Designing a minibinder against a DUF3795 domain-containing protein from Bacillota

Target, the DUF3795 domain-containing protein: MPNELIAYCGLYCGACSFKVAFEENNREHIIRMPAYYDRLKNEPLEFCHGCRLENQCGDCSIRDCARDREIEYCSLCDDFPCKILKEFNNDGKPHHAESISNLNLLKDIGKEKWLELQKEKWTCTKCNSRYSWYLKQCQKC

Starting binder: GEQERKEYLLKFVKRMVSHAENKKSKEIKEVFQEARDAGFTEDEIMNLVGDYAEENGYPDIVLFRIWKLFS

The predicted pose of the binder on its target:
């Protein structure tokens, strides 16, 4: 479902390296991650259906907080952007650094337009190859 | 020796894998930091996580729960 691609924290799950690798049957998205990820043997890696369903990838304080407050994503919170979200956004991971800006955009333009823009952002305009969090370069061009 | 160093690191790795089985993300991070403070590099820790999990038949989701916290 399209809503599954919008994390509570503002990540776009359509660009998740594991999801793109599975959907495109392209292990390059995993290989570009830290080398220890080369050990994952299952392809496809179909164990994450987004943070809105069951918690498959582990406990997440951002998800738990949003669910407790009954808000769909963190930009709807009266305390946005809170300390926990700022720490996540600034933890040194490049894709986490987009979280707060993604949430502001989501608030401004709504889910449907946001999903369209995210898909366009994470797709090569020349050949339609998908990007991912660790492979943000066209592999064909 | 190196075998004794590996056995020490393995104690941290076993705790991390146990926490990953129980989805305890905060606890994984805490044990990781303890191993870092003891002088082990991220690569040493994460490679031994992989070796241990594979040798003991843990499913890939357990590896994912650990590794995603640090990448």
């Amino acid at each position: 479902m399209p809503n599954e691609l919008i994390a509570y924290c503002g990540l776009y799950c359509g660009a998740c390296s594991f999801k793109v690798a599975f959907e495109e049957n392209n292990r390059e998205h995993i290989i570009r991650m830290p080398a220890y990820y080369d050990r994952l043997k299952n392809e496809p890696l179909e164990f994450c259906h987004g943070c809105r369903l069951e918690n498959q990838c582990g406990d997440c304080s951002i998800r738990d907080c949003a669910r407790d407050r009954e808000i769909e994503y963190c930009s709807l919170c009266d305390d946005f952007p809170c300390k926990i979200l700022k720490e996540f956004n600034n933890d040194g991971k490049p894709h986490h650094a987009e979280s707060i800006s993604n949430l502001n955009l989501l608030k401004d333009i709504g889910k449907e337009k946001w999903l369209e823009l995210q898909k366009e952002k994470w797709t090569c305009t020349k050949c339609n190859s998908r990007y991912s969090w660790y492979l943000k370069q066209c592999q064909k061009c | 020796g190196e075998q004794e160093r590996k056995e020490y690191l393995l104690k941290f790795v076993k705790r991390m894998v146990s926490h990953a089985e129980n989805k305890k993300s905060k606890e994984i991070k805490e044990v990781f930091q303890e191993a870092r403070d003891a002088g082990f590099t991220e690569d040493e820790i994460m490679n031994l996580v992989g070796d241990y999990a594979e040798e003991n038949g843990y499913p890939d989701i357990v590896l994912f729960r650990i590794w995603k916290l640090f990448s």

All structures and outcomes here are model predictions, and none comes from an experiment.

What happens when the binder takes R65M, in its fourth helix?

Prediction: The design is far less likely to bind, by the model. The arginine hydrogen-bonds to the backbone of target Q56 and lies against target C57, whereas the methionine version cannot be placed reliably. Methionine is long but has no side-chain donor, which suggests that the polar tip matters.

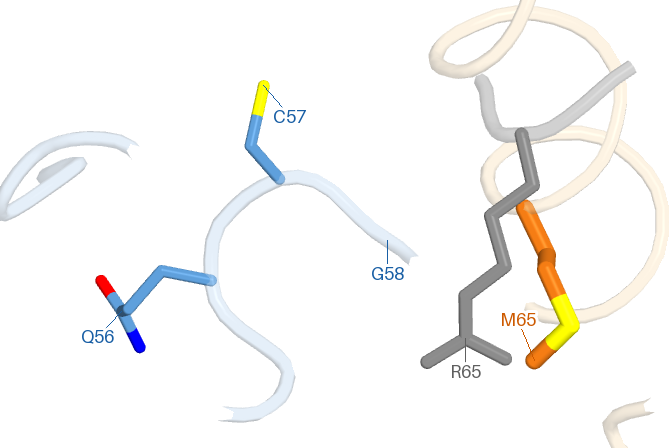
R65M beside target Q56, C57 and G58, with the old side chain gray, the new one orange and target residues blue. The close-ups each come from a single predicted structure, whose polar contacts are dashed; the text follows the consensus of the predictions, so the two can differ.

What about D51Q and E54R together, in the binder's third helix?

Prediction: This pair comes out far behind. Both original acids form salt bridges with target R39, and after the change the model finds no convincing complex. Replacing negative charge with neutral and positive groups beside an arginine is a plausible cause, though neither substitution is tested alone.

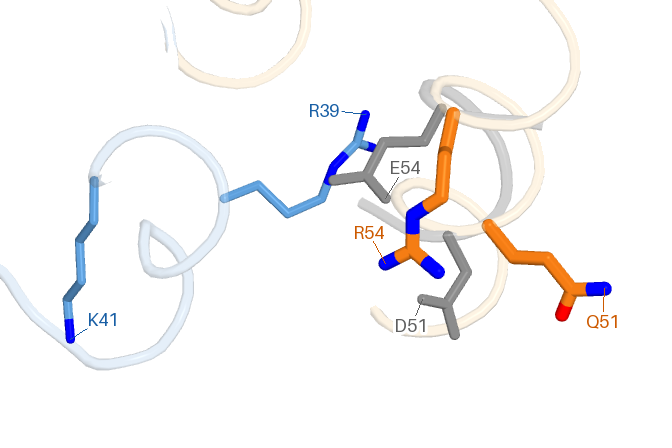
D51Q and E54R with target R39 and K41.

How does K23V fare in a binder loop?

Prediction: It is computed to be strongly unfavorable. The lysine rests against target N55 and G58 and hydrogen-bonds to the N55 backbone, while its own backbone bonds to that of target D59. With valine, no dependable arrangement emerges. A short side chain branching close to the backbone may suit this loop poorly.

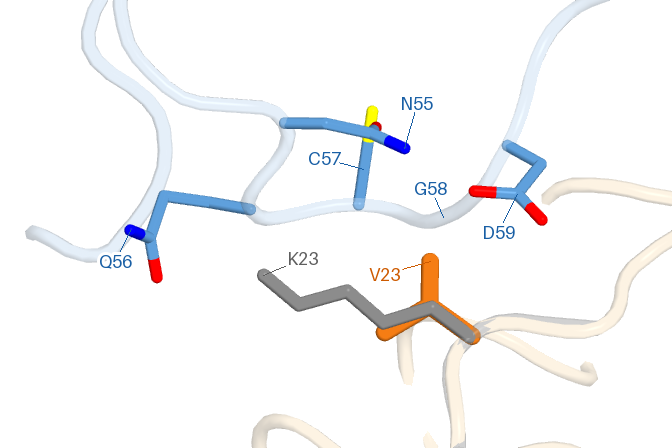
K23V overlaid on the earlier design's pose, with target N55 through D59.

Does F70Y, near the end of the binder's fourth helix, make a difference?

Prediction: The design comes out about level, and the starting sequence remains the running best. Either ring only grazes target Y36 and K93, so the added hydroxyl seems to have little to engage.

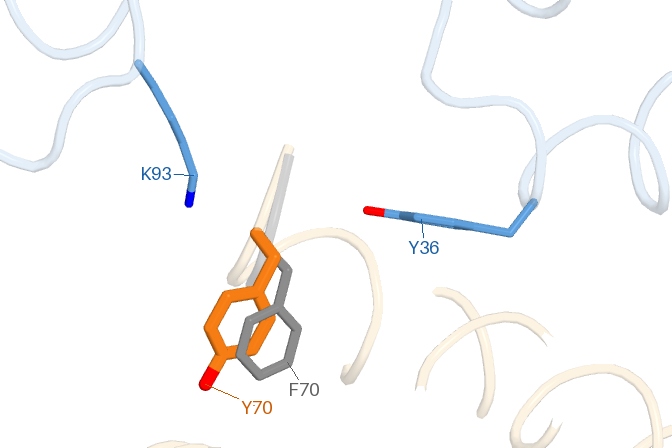
F70Y near target Y36 and K93.

What does K23L do in the binder's loop?

Prediction: By the model, binding is about as likely as before, and the substitution is not kept. Leucine trades the contacts with target N55 for one with Q56, retaining G58 and the backbone bond to D59. Binder S25 adds a bond from its backbone to target D59. The lysine's charge thus appears dispensable, and leucine may have a reach or shape that valine lacks.

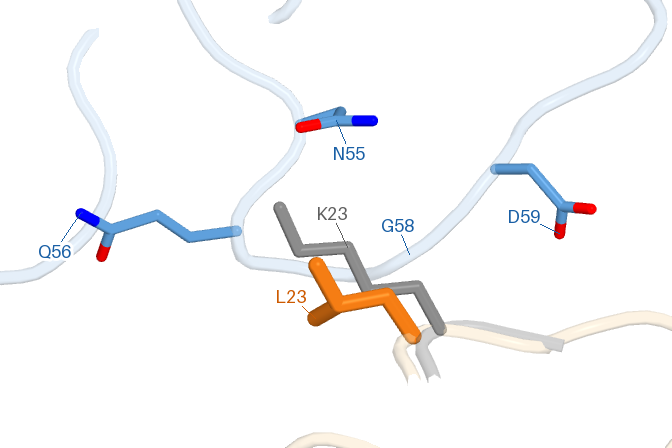
K23L among target N55, Q56, G58 and D59.

How do F64Y and R65K work together in the binder's fourth helix?

Prediction: The combination falls behind the running best. The binder shifts, and its residue 64 leaves target F18 and C57 to brush E46 and Q56. Binder K65 forms a salt bridge with target D59 in place of the arginine's Q56 and C57 contacts. New polar links reach target R39 and K93, but binder K23 loses contacts with target N55, G58 and D59. This design alone cannot show which substitution is responsible.

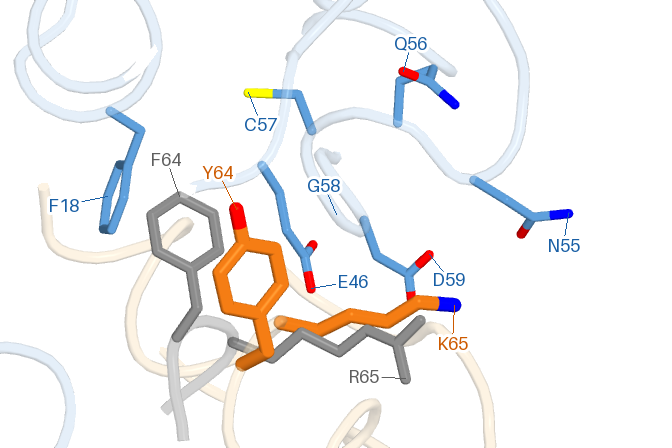
F64Y and R65K with target F18, E46 and N55 through D59.

What follows from E42M in the binder's third helix?

Prediction: The binder is less likely to bind, by the model. Glutamate hydrogen-bonds to target Y36, which methionine scarcely reaches. Binder D43 picks up a bond to that tyrosine, among other gains, but binder L69 loses its backbone bond to target K93. The losses apparently outweigh the gains.

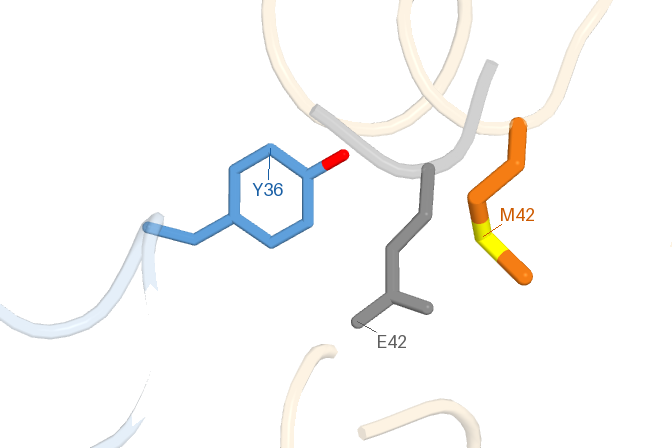
E42M next to target Y36.

What if the binder's third helix carries G50K?

Prediction: This is computed to be highly unfavorable. Glycine sits at the edge of contact with target R39, and with lysine the model cannot settle on a placement. A long, positive side chain could crowd that arginine, repel it, or both.

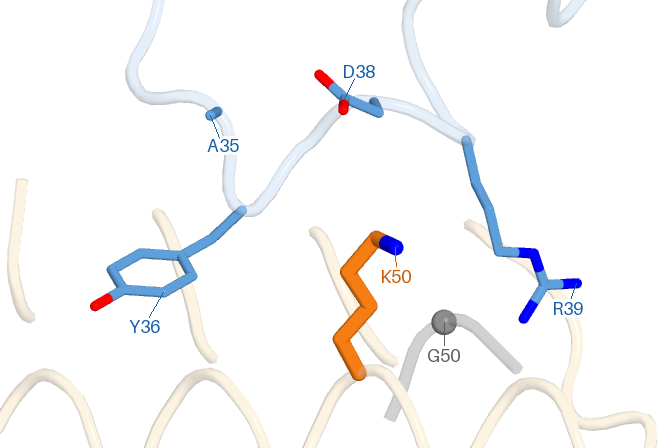
G50K with target A35, Y36, D38 and R39.

How does the binder respond to W67F in its fourth helix?

Prediction: It comes out ahead and becomes the running best. Tryptophan lies against target Y36, Y37, R39 and L40. Phenylalanine keeps to the tyrosines and preserves the backbone bond to Y37. Meanwhile binder F64 reaches target L40 and the backbone of binder N47 bonds to target R39, although binder K23 no longer leans on target N55. The smaller ring may let its neighbors settle closer.

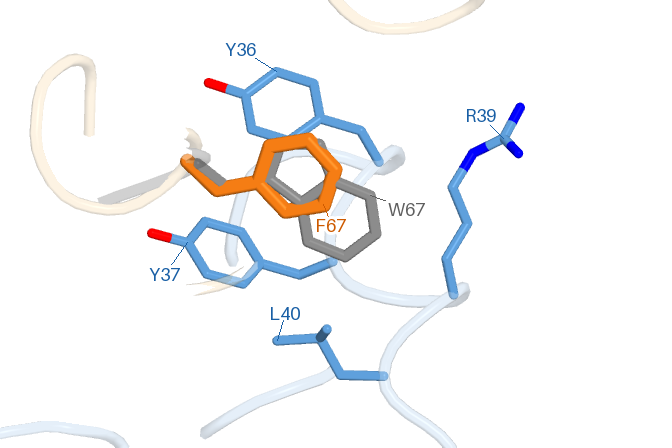
W67F against target Y36, Y37, R39 and L40.

With W67F carried forward, what is the effect of K23F in the binder's loop?

Prediction: The substitution is computed to be unfavorable. Phenylalanine gives up the hydrogen bond to target N55, contacts Q56 and G58, and keeps the backbone bond to D59. Leucine does much the same without a penalty in the starting background, so these contacts do not explain the difference.

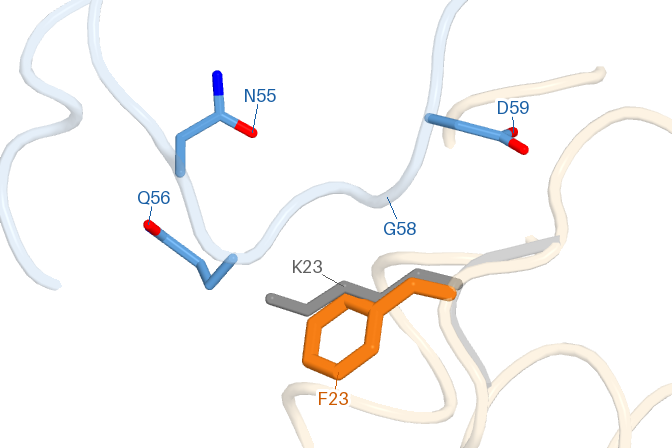
K23F among target N55, Q56, G58 and D59.

Where does F70I, in the fourth helix, leave the binder?

Prediction: It ends up behind the running best. Like phenylalanine, isoleucine only skims target Y36 and K93. Among several nearby adjustments, target L40 loses binder F64 and gains binder F67. The cost may be indirect, perhaps because isoleucine's branching is less comfortable in this helix than either aromatic residue.

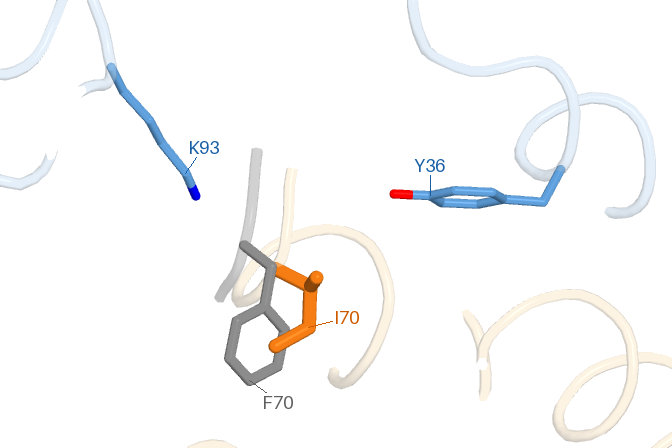
F70I near target Y36 and K93.

What comes of F64A in the binder's fourth helix?

Prediction: Binding becomes much less likely, by the model. In the running best, the ring nestles among target F18, L40, F47 and C57, of which alanine reaches only F18. A methyl group probably leaves this hydrophobic pocket largely empty. Hydrogen bonds from binder N47 to target R39 and binder S71 to target Y37 also disappear.

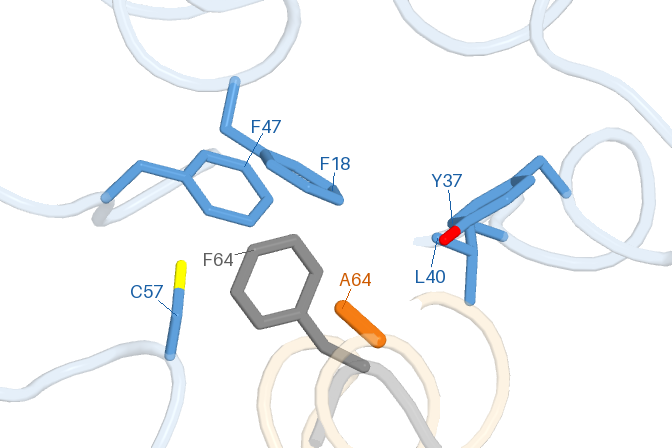
F64A with target F18, Y37, L40, F47 and C57.

What if the binder combines K23E in the loop with D51W in the third helix?

Prediction: The design trails by a wide margin. No trustworthy complex is modelled. One substitution puts a negative charge near target D59, and the other removes a salt bridge to target R39 while adding bulk. Either could be responsible.

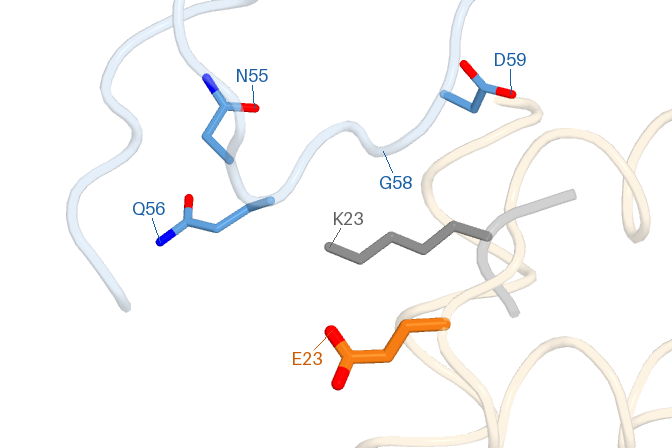
K23E beside target N55, Q56, G58 and D59.

How does the binder fare with F64Y alone?

Prediction: This substitution is computed to be favorable, and it joins W67F in the running best. Tyrosine meets the same target residues as phenylalanine, namely F18, L40, F47 and C57, so the contacts leave the gain unexplained. The earlier setback with F64Y and R65K may therefore reflect the lysine, the pairing, or the tryptophan then at binder position 67.

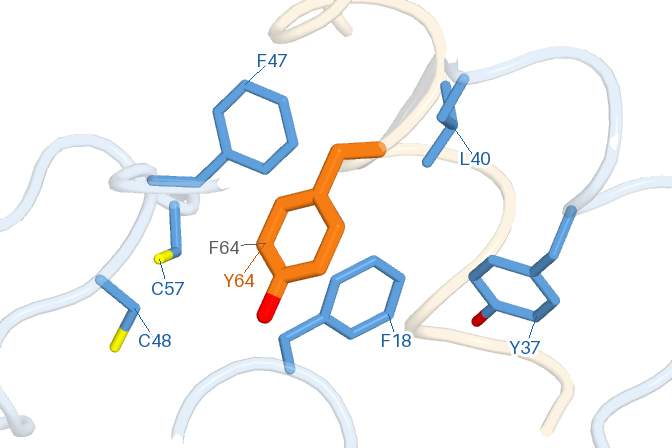
F64Y with target F18, Y37, L40, F47, C48 and C57.

What does D60Q change, early in the binder's fourth helix?

Prediction: The model finds this design less likely to bind. Aspartate hydrogen-bonds to the backbone of target K41 and N42 and sits against L40, N42 and F47. Glutamine bonds instead to the backbone of target R39 and touches L40 and E43. A short carboxylate probably fits this target loop better than a longer, neutral amide.

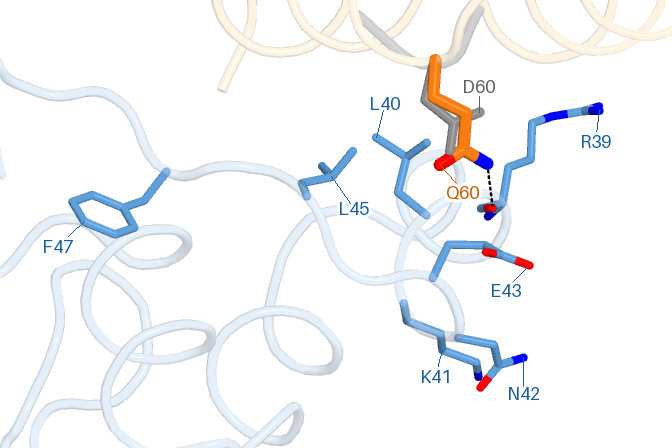
D60Q with target R39 through E43, L45 and F47.

And R65I, in the same binder helix?

Prediction: It comes out far behind. As with methionine, the model has no reliable position for the binder. Isoleucine cannot reproduce the arginine's hydrogen bond to the target Q56 backbone, which strengthens the inference that hydrophobic contact alone is insufficient here.

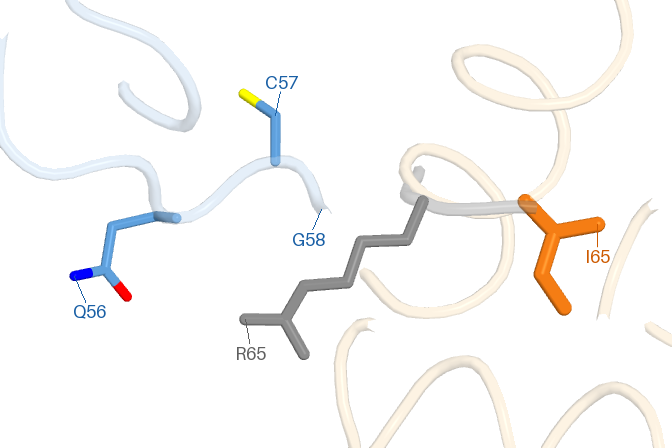
R65I overlaid on the earlier design's pose, with target Q56, C57 and G58.

Does N47G, in the binder's third helix, alter the picture?

Prediction: The change is computed to be unfavorable. The bond to target R39 uses the binder's backbone and survives, though binder D60 loses touch with target F47. Glycine's flexibility tends to destabilize helices, which may account for the result.

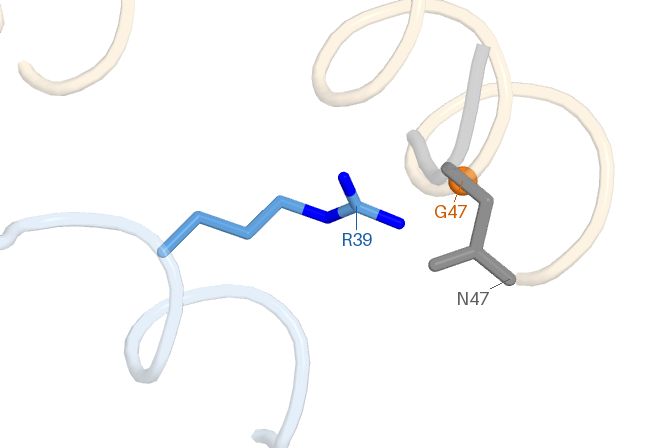
N47G next to target R39.

What happens with R36K in the binder's second helix and M46L in its third?

Prediction: The pair comes out ahead, and both substitutions enter the running best. Binder residue 36 makes no lasting contact with the target in either form, and leucine rests on target Y36 as methionine does. Binder F67 gains contact with target R39, and the backbone of binder F70 bonds to target Y36, while binder E42 loses its bond to that tyrosine. Only M46L lies at the interface, but the two contributions cannot be separated.

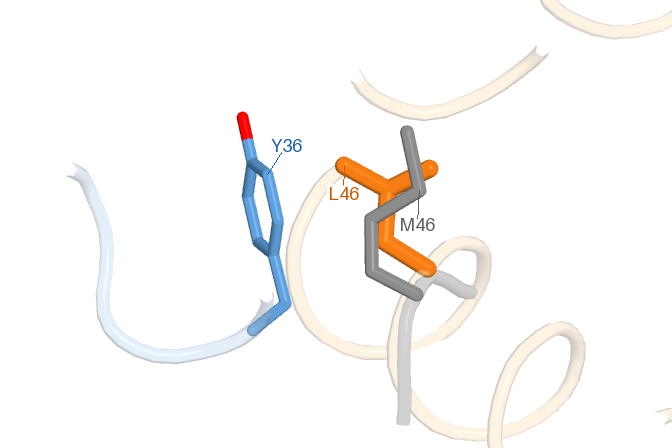
M46L against target Y36.

The overall best design carries R36K, M46L, F64Y and W67F, and by the model it is far more likely to bind than the start, with a confidently predicted interface.

Its sequence: GEQERKEYLLKFVKRMVSHAENKKSKEIKEVFQEAKDAGFTEDEILNLVGDYAEENGYPDIVLYRIFKLFS

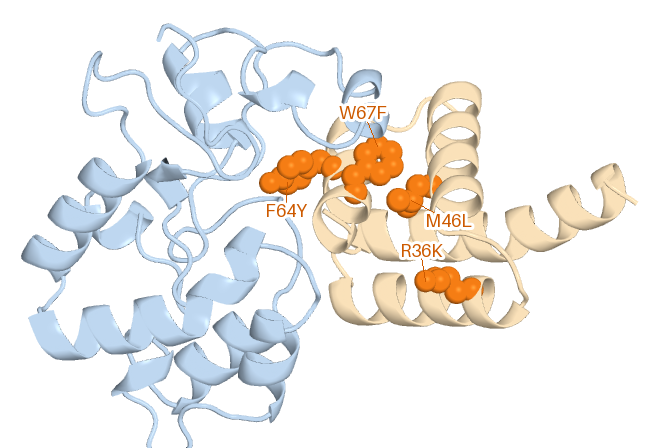
The whole final complex, with the target pale blue, the binder pale orange and side chains that differ from the start as orange spheres.

For this target, the predictions favor an interface built around the binder's fourth helix. Position 64 wants an aromatic ring, preferably tyrosine, among target F18, L40, F47 and C57, and position 67 does better with phenylalanine than tryptophan against target Y36 and Y37. Alongside these rings, polar side chains engage the target's loop backbone: binder D60 at target K41 and N42, and binder R65 at target Q56.

On the binder's third helix, the favored arrangement surrounds target R39 with acids at 51 and 54 and glycine at 50. Leucine at 46, tested only together with R36K, covers target Y36. In the binder's loop, position 23 accepts lysine or, in the starting background, leucine, with its backbone bonded to target D59.

The predictions argue most strongly against shrinking binder residue 64 to alanine, making 65 hydrophobic, placing valine at 23 or lysine at 50, and replacing the acids facing target R39. Smaller but clear penalties come with the binder substitutions K23F, E42M, N47G, D60Q and F70I.